The target here sets a mixed chemical problem. Its binding site combines greasy and aromatic side chains with a strongly basic stretch of lysines and an arginine, and an acidic residue lies at one edge. A binder has to bury the oily part without stranding polar groups, and place its charges where the target can answer them.

The target is the ArnR1-like winged helix-turn-helix domain-containing protein from Geoglobus acetivorans, a member of a fold family best known for binding DNA. The binder is a nanobody. Everything below, structures and outcomes alike, comes from computation and not from experiment.

Target sequence: MKKRSELEIMISILEIARDEVLKTRIVYGSNLNFKIATRYIDRLSEMELIMKYRKEGKTYYKTTEKGLKFIRKYKEMF

Starting nanobody: DVQLVESGGGLVQPGGSLRLSCAASESISKIFLLAWYRQGPGEQRELVAVIVGERSTAYADSVKGRFTISRDNAKNMVYLLMSNLRPEDTAVYYCNRFEAEPWGQGTQVTVSS

The two are predicted to dock like this:
């Protein structure tokens, strides 16, 4: 099994978060550990590709409009 | 607000090579993703090459094996080395942090038979 690139990991996270999710869903869905997933989420948030917000005492994550464009542009490369 | 200025384009024969440069107005060392795009006549702007972090790269299938993206954080430069150029590579090439406004003016690459 070949190692995923950083770009492939970013895309995986954005795909999982198309619908509002908790961080644990991202961690398990992207096959990462908590520390690595947090680092990617922070970078994606800084790039405004994913947003986080509080709702009913929990922190949720959702891919932004810019994040959806990022996924589309990535896929168009192939 | 980081400005990216493209240069190094020109007229080249098929099979030729060019190196495009992208000069940043501020340090790029903290910029996680840098990319080259291109836009042909009447076309949408398309992503051509991406560098993530220091060394993780990805390329569009149309240029894989012919183009190389790199970055030099000390010089605040991003490069696109293009080799074995084809007429279909003719486009305005842009450097960007990923779909970030404003776009630079770009640099024209023309590959003519």

Residues are numbered sequentially along each chain, so the nanobody numbers follow no antibody scheme. On the target, Leu7, Met10, Met47, Leu49, Phe70, Met77 and Phe78 supply the greasy surface, Lys66, Lys69, Lys73 and Arg43 the positive charge, and Glu6 the acid. In the starting model, binder Phe32 and Leu33 (CDR1) and Phe98 (CDR3) cover much of the oily surface. Val50, Val52 and Ser56 (CDR2) sit near Leu7 and Glu6, and Glu99 (CDR3) forms a salt bridge with Lys69. This is the first template.

The first mutant is V52H, in CDR2. For binding to the target, the swap is predicted to be harmful. Val52 packs against target Glu6 and Leu7, and His52 touches the same pair, but binder Ser56 loses its contact with Glu6. A plausible reason is that a more polar ring suits Leu7 less well than valine does. The template stays.

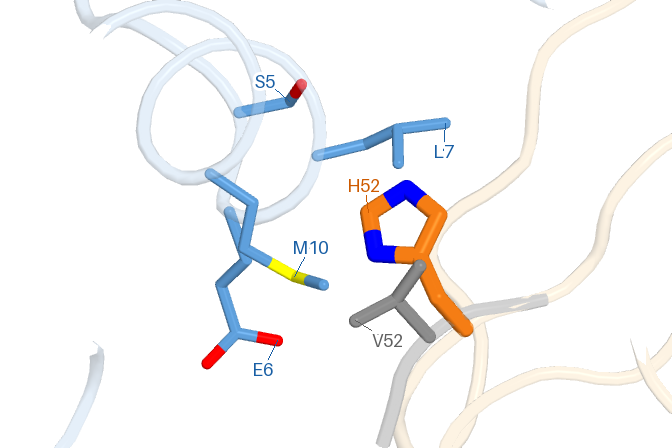
Close-up of V52H, with the old side chain in gray, the new one in orange and target residues Ser5, Glu6, Leu7 and Met10 in blue. These views use one predicted model apiece and draw its polar contacts as dashes; some don't hold up in repeat predictions, and the text doesn't count them.

Next comes a triple mutant, V50M + S56N + E99I, which is predicted to destabilize the complex. Met50 still packs on target Leu7 and Asn56 on Glu6. At position 99, the salt bridge to Lys69 gives way to packing of Ile99 on Lys66 and Lys69. Losing a negative charge among lysines probably hurts, though the three swaps are not separated here. The template is unchanged.

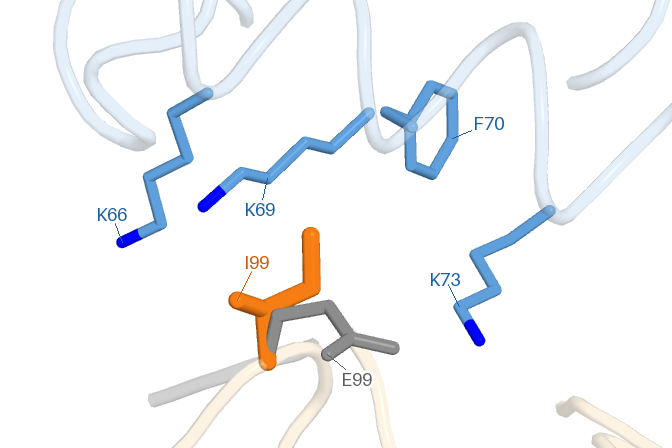
Close-up of E99I, with target residues Lys66, Lys69, Phe70 and Lys73.

F98A trims a large aromatic in CDR3 to a methyl group, and the predicted strength of binding grows. Phe98 packs on target Leu49, Phe70 and Lys73, whereas Ala98 only grazes Met47, Lys66 and Tyr74. Elsewhere, binder Phe32 reaches Tyr40, Leu33 packs on Tyr74, and Tyr37 hydrogen-bonds to Tyr74, while Ala60 and Asp61 let go of the target's C-terminal end. Perhaps the smaller side chain lets its neighbors settle better. This mutant becomes the template.

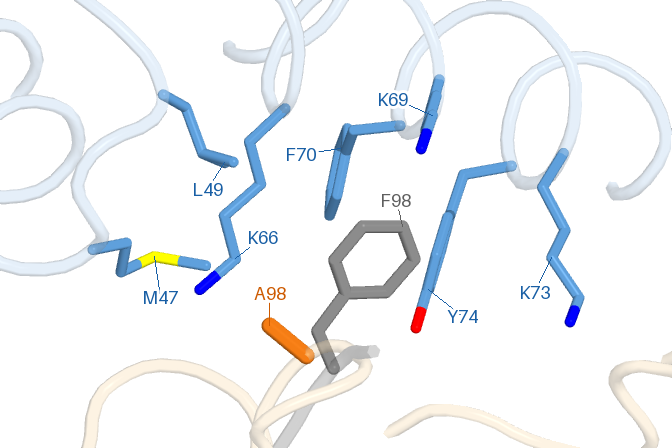
Close-up of F98A, with target residues including Met47, Phe70, Lys73 and Tyr74.

With Ala98 in place, S56G removes a CDR2 side chain, and the model expects this to weaken binding severely. Ser56 packs on target Glu6 and hydrogen-bonds to its backbone; Gly56 has no side chain to do either and makes only a glancing contact. The lost hydrogen bond is the likely cost. The swap is dropped.

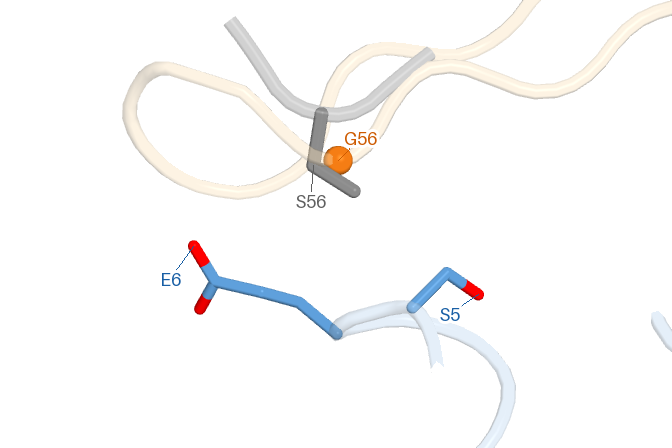
Close-up of S56G, with target residues Ser5 and Glu6.

Y59L, also in CDR2, keeps its predicted affinity, about level with the template. Tyr59 makes only slight contact with target Met77, and so does Leu59. With so little at stake at this position, exchanging an aromatic for an aliphatic side chain changes little. The template is retained.

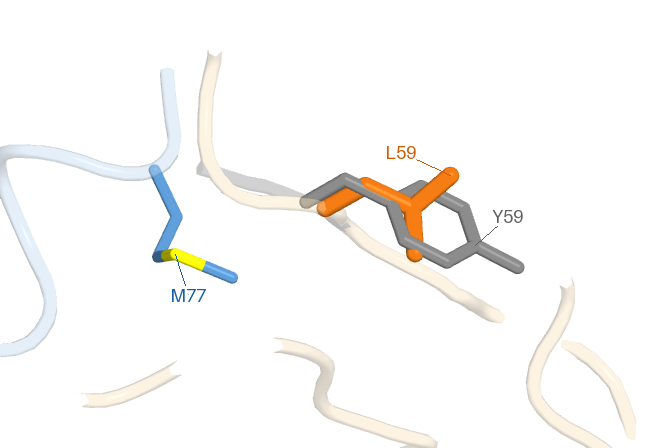
Close-up of Y59L, with target residue Met77.

L33A + A35E + S56G touches CDR1 twice and CDR2 once, and its predicted affinity falls far below the template's. Leu33 packs on target Met10, Met47, Phe70 and Tyr74, and Ala33 merely brushes Tyr74. Glu35 gains a salt bridge with Lys73 and a hydrogen bond to Tyr74, but the whole pose shifts. S56G alone is already very damaging in the model, so the share owed to the other two swaps stays unknown. The template stands.

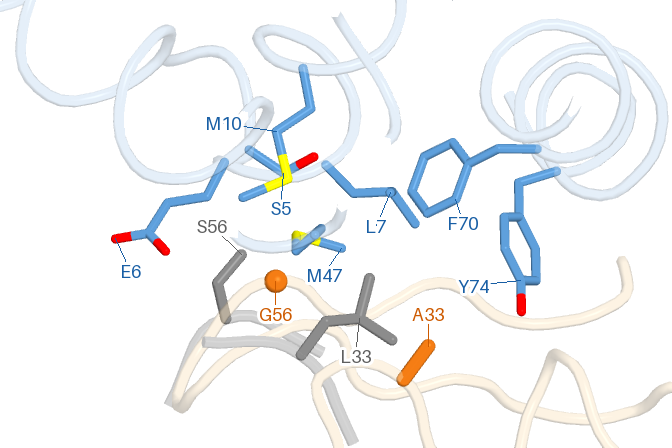
Close-up of L33A and S56G, with target residues including Glu6, Met47, Phe70 and Tyr74.

A98N returns to CDR3, and the prediction is a large decline from the template. Ala98 has only light contacts, while Asn98 packs on target Met47 and Phe70 and hydrogen-bonds to Tyr74. Binder Leu33 loses its packing on Tyr74. More contact does not mean a better fit here, possibly because a polar amide now sits against greasy side chains. Ala98 is kept.

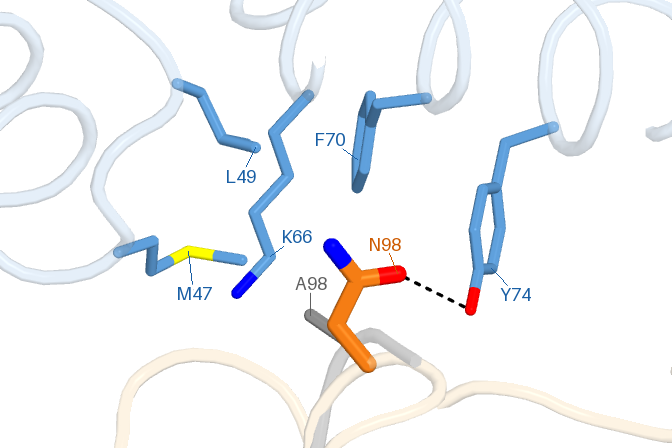
Close-up of A98N, with target residues including Met47, Phe70 and Tyr74.

At the same position, A98G is predicted to be harmful, though less drastically than the asparagine swap. Gly98 still grazes target Lys66 and Tyr74 but no longer touches Met47. The missing methyl group may cost a little greasy contact, and glycine may also leave the loop more flexible. The template does not change.

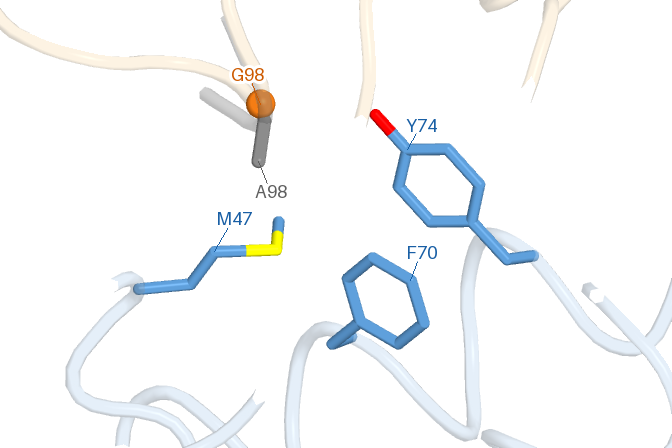
Close-up of A98G, with target residues Met47, Phe70 and Tyr74.

A58F puts a large aromatic into CDR2, and it is expected to destabilize the complex badly. Ala58 packs on target Met77. For Phe58 the model finds no placement it can trust, so there are no new contacts to interpret. Sheer size is the likeliest trouble where a small side chain already packs. The swap is not carried forward.

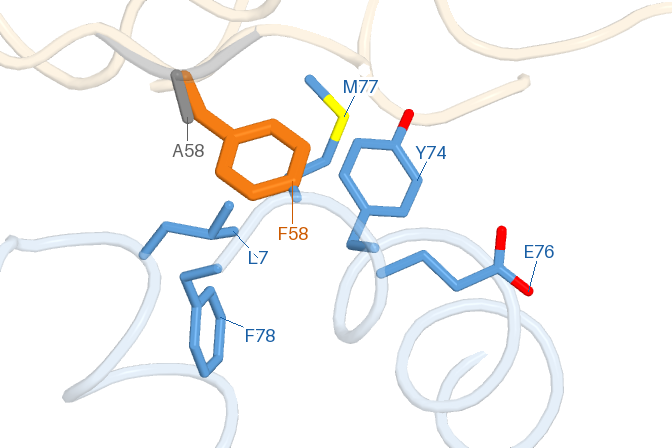
Close-up of A58F, with the mutant laid onto the earlier design's pose and target residues including Leu7, Tyr74, Met77 and Phe78.

S56K leaves the predicted strength of binding far lower. The template's Ser56 packs on target Glu6 and hydrogen-bonds to its backbone; Lys56 yields no dependable pose. Opposite charge to Glu6 is evidently not enough to rescue the mutant in the model, and the contacts cannot say why. Ser56 stays.

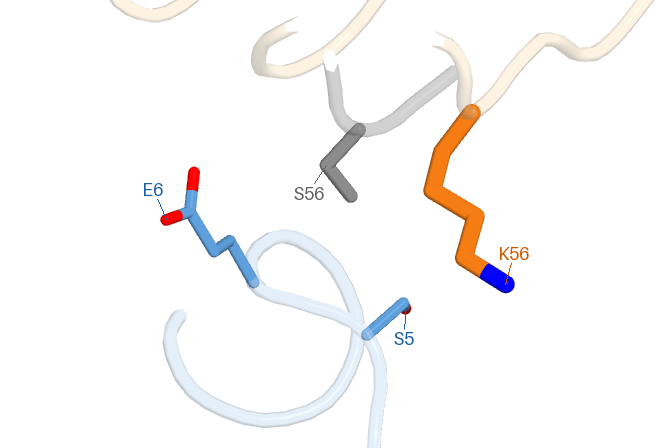
Close-up of S56K, with target residues Ser5 and Glu6.

Y59H leaves predicted binding essentially as it is. His59, like Tyr59, makes only slight contact with target Met77. That fits a side chain at the margin of the interface, where a change in polarity has little to act on. The template holds.

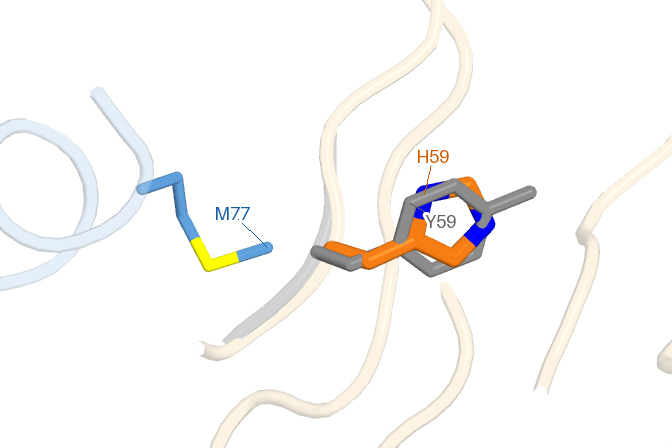
Close-up of Y59H, with target residue Met77.

S56A removes little more than a hydroxyl group, yet the mutant is predicted to lose a great deal of affinity. Alanine's side chain cannot make the hydrogen bond that Ser56 makes to the backbone of target Glu6, which is a reasonable explanation. The model offers no reliable pose for Ala56, so its contacts cannot confirm it. The template remains.

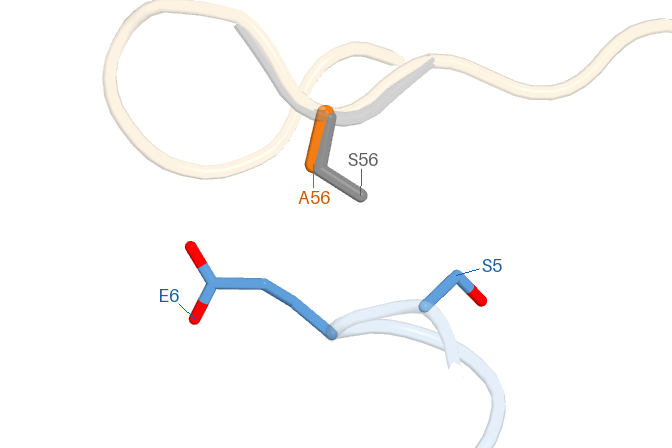
Close-up of S56A, with the mutant laid onto the earlier design's pose and target residues Ser5 and Glu6.

A98D places an acid in CDR3, and the prediction is a steep decline from the template. Lysines lie nearby on the target, but Asp98 gives no pose worth trusting. Ala98 sits beside Met47 as well as Lys66 and Tyr74, so a charge may be poorly matched to this partly greasy spot. Ala98 is retained.

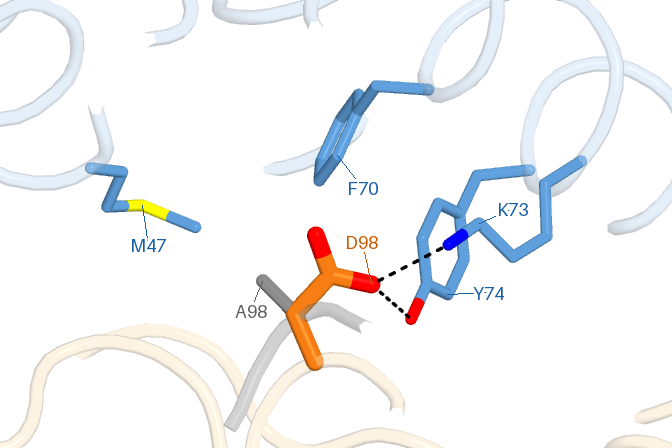
Close-up of A98D, with target residues Met47, Phe70, Lys73 and Tyr74.

V50I adds a single methylene group in CDR2, and the swap is predicted to be beneficial. Val50 only skims target Leu7, Tyr74 and Met77; Ile50 packs firmly on Leu7 and Met77. Binder Leu47 also gains Phe70, while Ala60 and Asp61 regain Met77. In exchange, Tyr37 loses its hydrogen bond to Tyr74 and Ser56 its bond to the Glu6 backbone. Better greasy contact probably outweighs these losses. V50I joins F98A in the template.

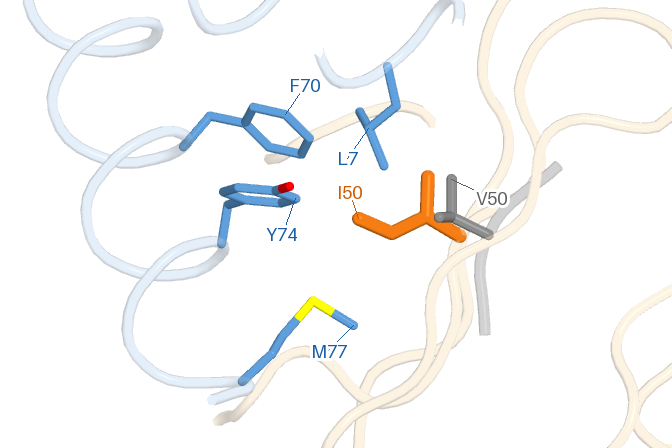
Close-up of V50I, with target residues Leu7, Phe70, Tyr74 and Met77.

G53R, in CDR2, leaves the modelled complex about as stable as before. Gly53 hardly meets target Glu6, whereas Arg53 forms a salt bridge with it. Binder Ile50 gains packing on Tyr74, but Phe32 loses its contact with Glu6. The new charge pair may simply be offset by that loss and by the cost of burying charge. On its own, the swap is not adopted.

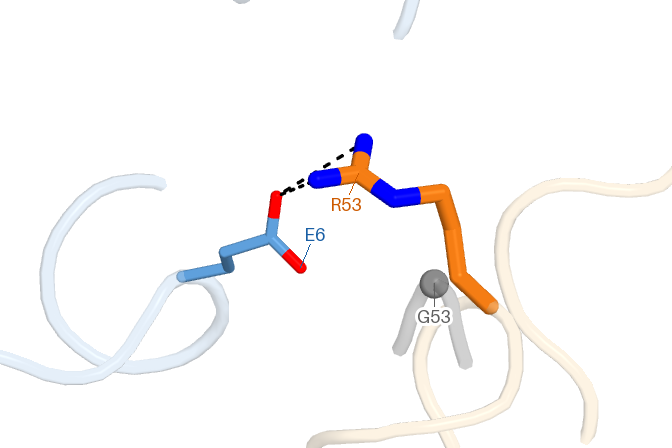
Close-up of G53R, with target residue Glu6.

Y59M is predicted to be inconsequential for binding. Both Tyr59 and Met59 only skim target Met77 and Phe78. A flexible, greasy side chain finds no more to hold here than the tyrosine does. The template is kept.

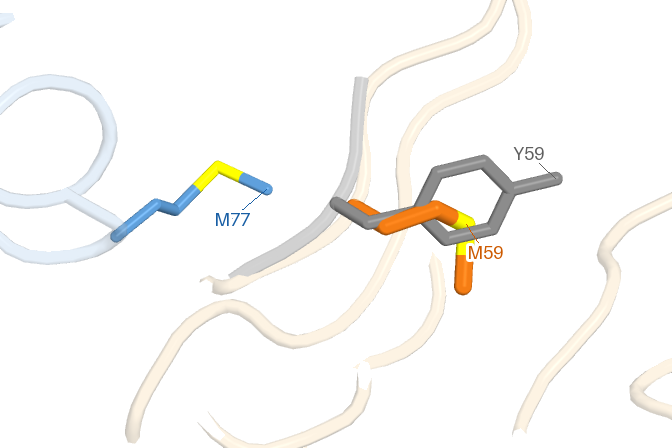
Close-up of Y59M, with target residue Met77.

F32Y + G53R + S56E changes CDR1 and CDR2 together, and the mutant is predicted to gain affinity. Tyr32 hydrogen-bonds to target Glu6 and packs on Met10, Arg43 and Met47. Arg53 forms its salt bridge with Glu6. Glu56 hydrogen-bonds to Ser5 and to the backbone of Glu6 and Leu7, although its charge lies uncomfortably close to that of Glu6. Binder Glu99 also gains a salt bridge with Lys73. Arg53 alone made no real difference, so the gain likely needs Tyr32, Glu56 or the combination; the run does not separate them. All three swaps enter the template.

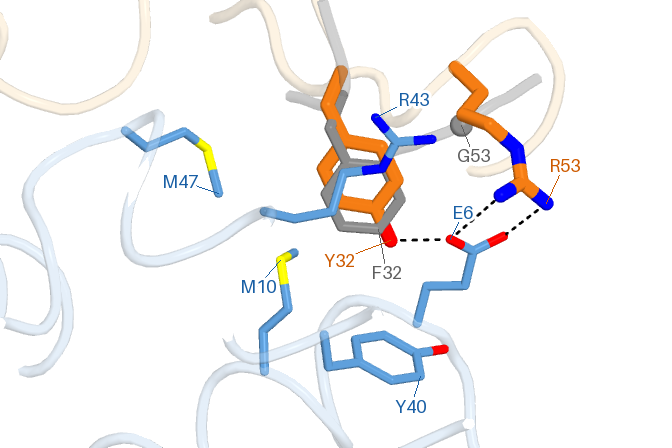
Close-up of F32Y and G53R, with target residues Glu6, Met10, Tyr40, Arg43 and Met47.

V52R sets another arginine in CDR2, and binding is predicted to weaken sharply. Val52 packs on target Glu6 and Leu7; Arg52 produces no credible pose. A long charged side chain probably suits the contact with Leu7 poorly, even with Glu6 close by. Val52 stays.

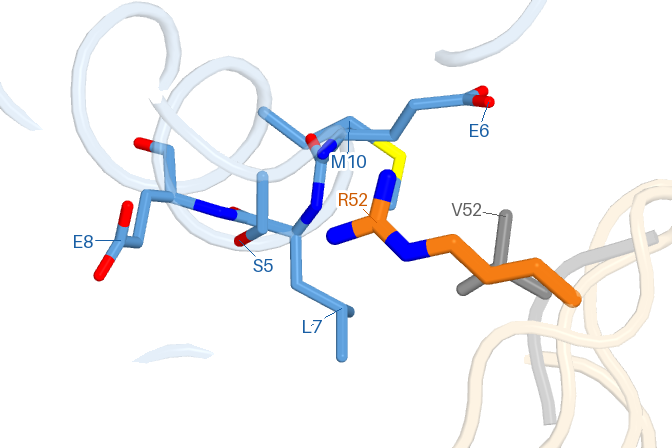
Close-up of V52R, with the mutant laid onto the earlier design's pose and target residues including Glu6, Leu7 and Met10.

The best design overall is therefore the one carrying F32Y, V50I, G53R, S56E and F98A, predicted to bind far better than the starting nanobody.

Final nanobody: DVQLVESGGGLVQPGGSLRLSCAASESISKIYLLAWYRQGPGEQRELVAIIVRERETAYADSVKGRFTISRDNAKNMVYLLMSNLRPEDTAVYYCNRAEAEPWGQGTQVTVSS

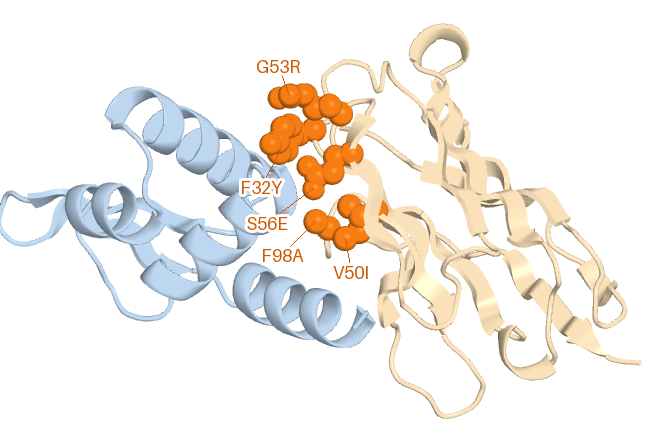
The whole final complex, with the target in pale blue, the binder in pale orange and the side chains that differ from the start as orange spheres.

What does this target want from a binder? The predictions favor a snug aliphatic core in CDR2. Isoleucine at 50 packs on target Leu7, Tyr74 and Met77, and valine at 52 outperforms both histidine and arginine. Position 58 is best left small, since phenylalanine fares very badly there.

Position 56 calls for a side chain that can hydrogen-bond to the target backbone around Glu6. Glycine, alanine and lysine all do poorly in place of serine. Glutamate works, but only as part of a triple mutant, so its own contribution is unproven. The same caution covers tyrosine at 32, while arginine at 53 is neutral by itself.

At 98 the predictions favor alanine: phenylalanine, glycine, asparagine and aspartate all rank below it. An acid at 99 makes sense facing Lys69 and Lys73, though its replacement was tried only alongside other swaps. Leucine at 33 covers greasy surface, but its loss was likewise never isolated. Position 59 tolerates leucine, histidine and methionine equally, so it offers little leverage. Above all, the predictions warn against judging a swap by added contacts or a nearby opposite charge alone.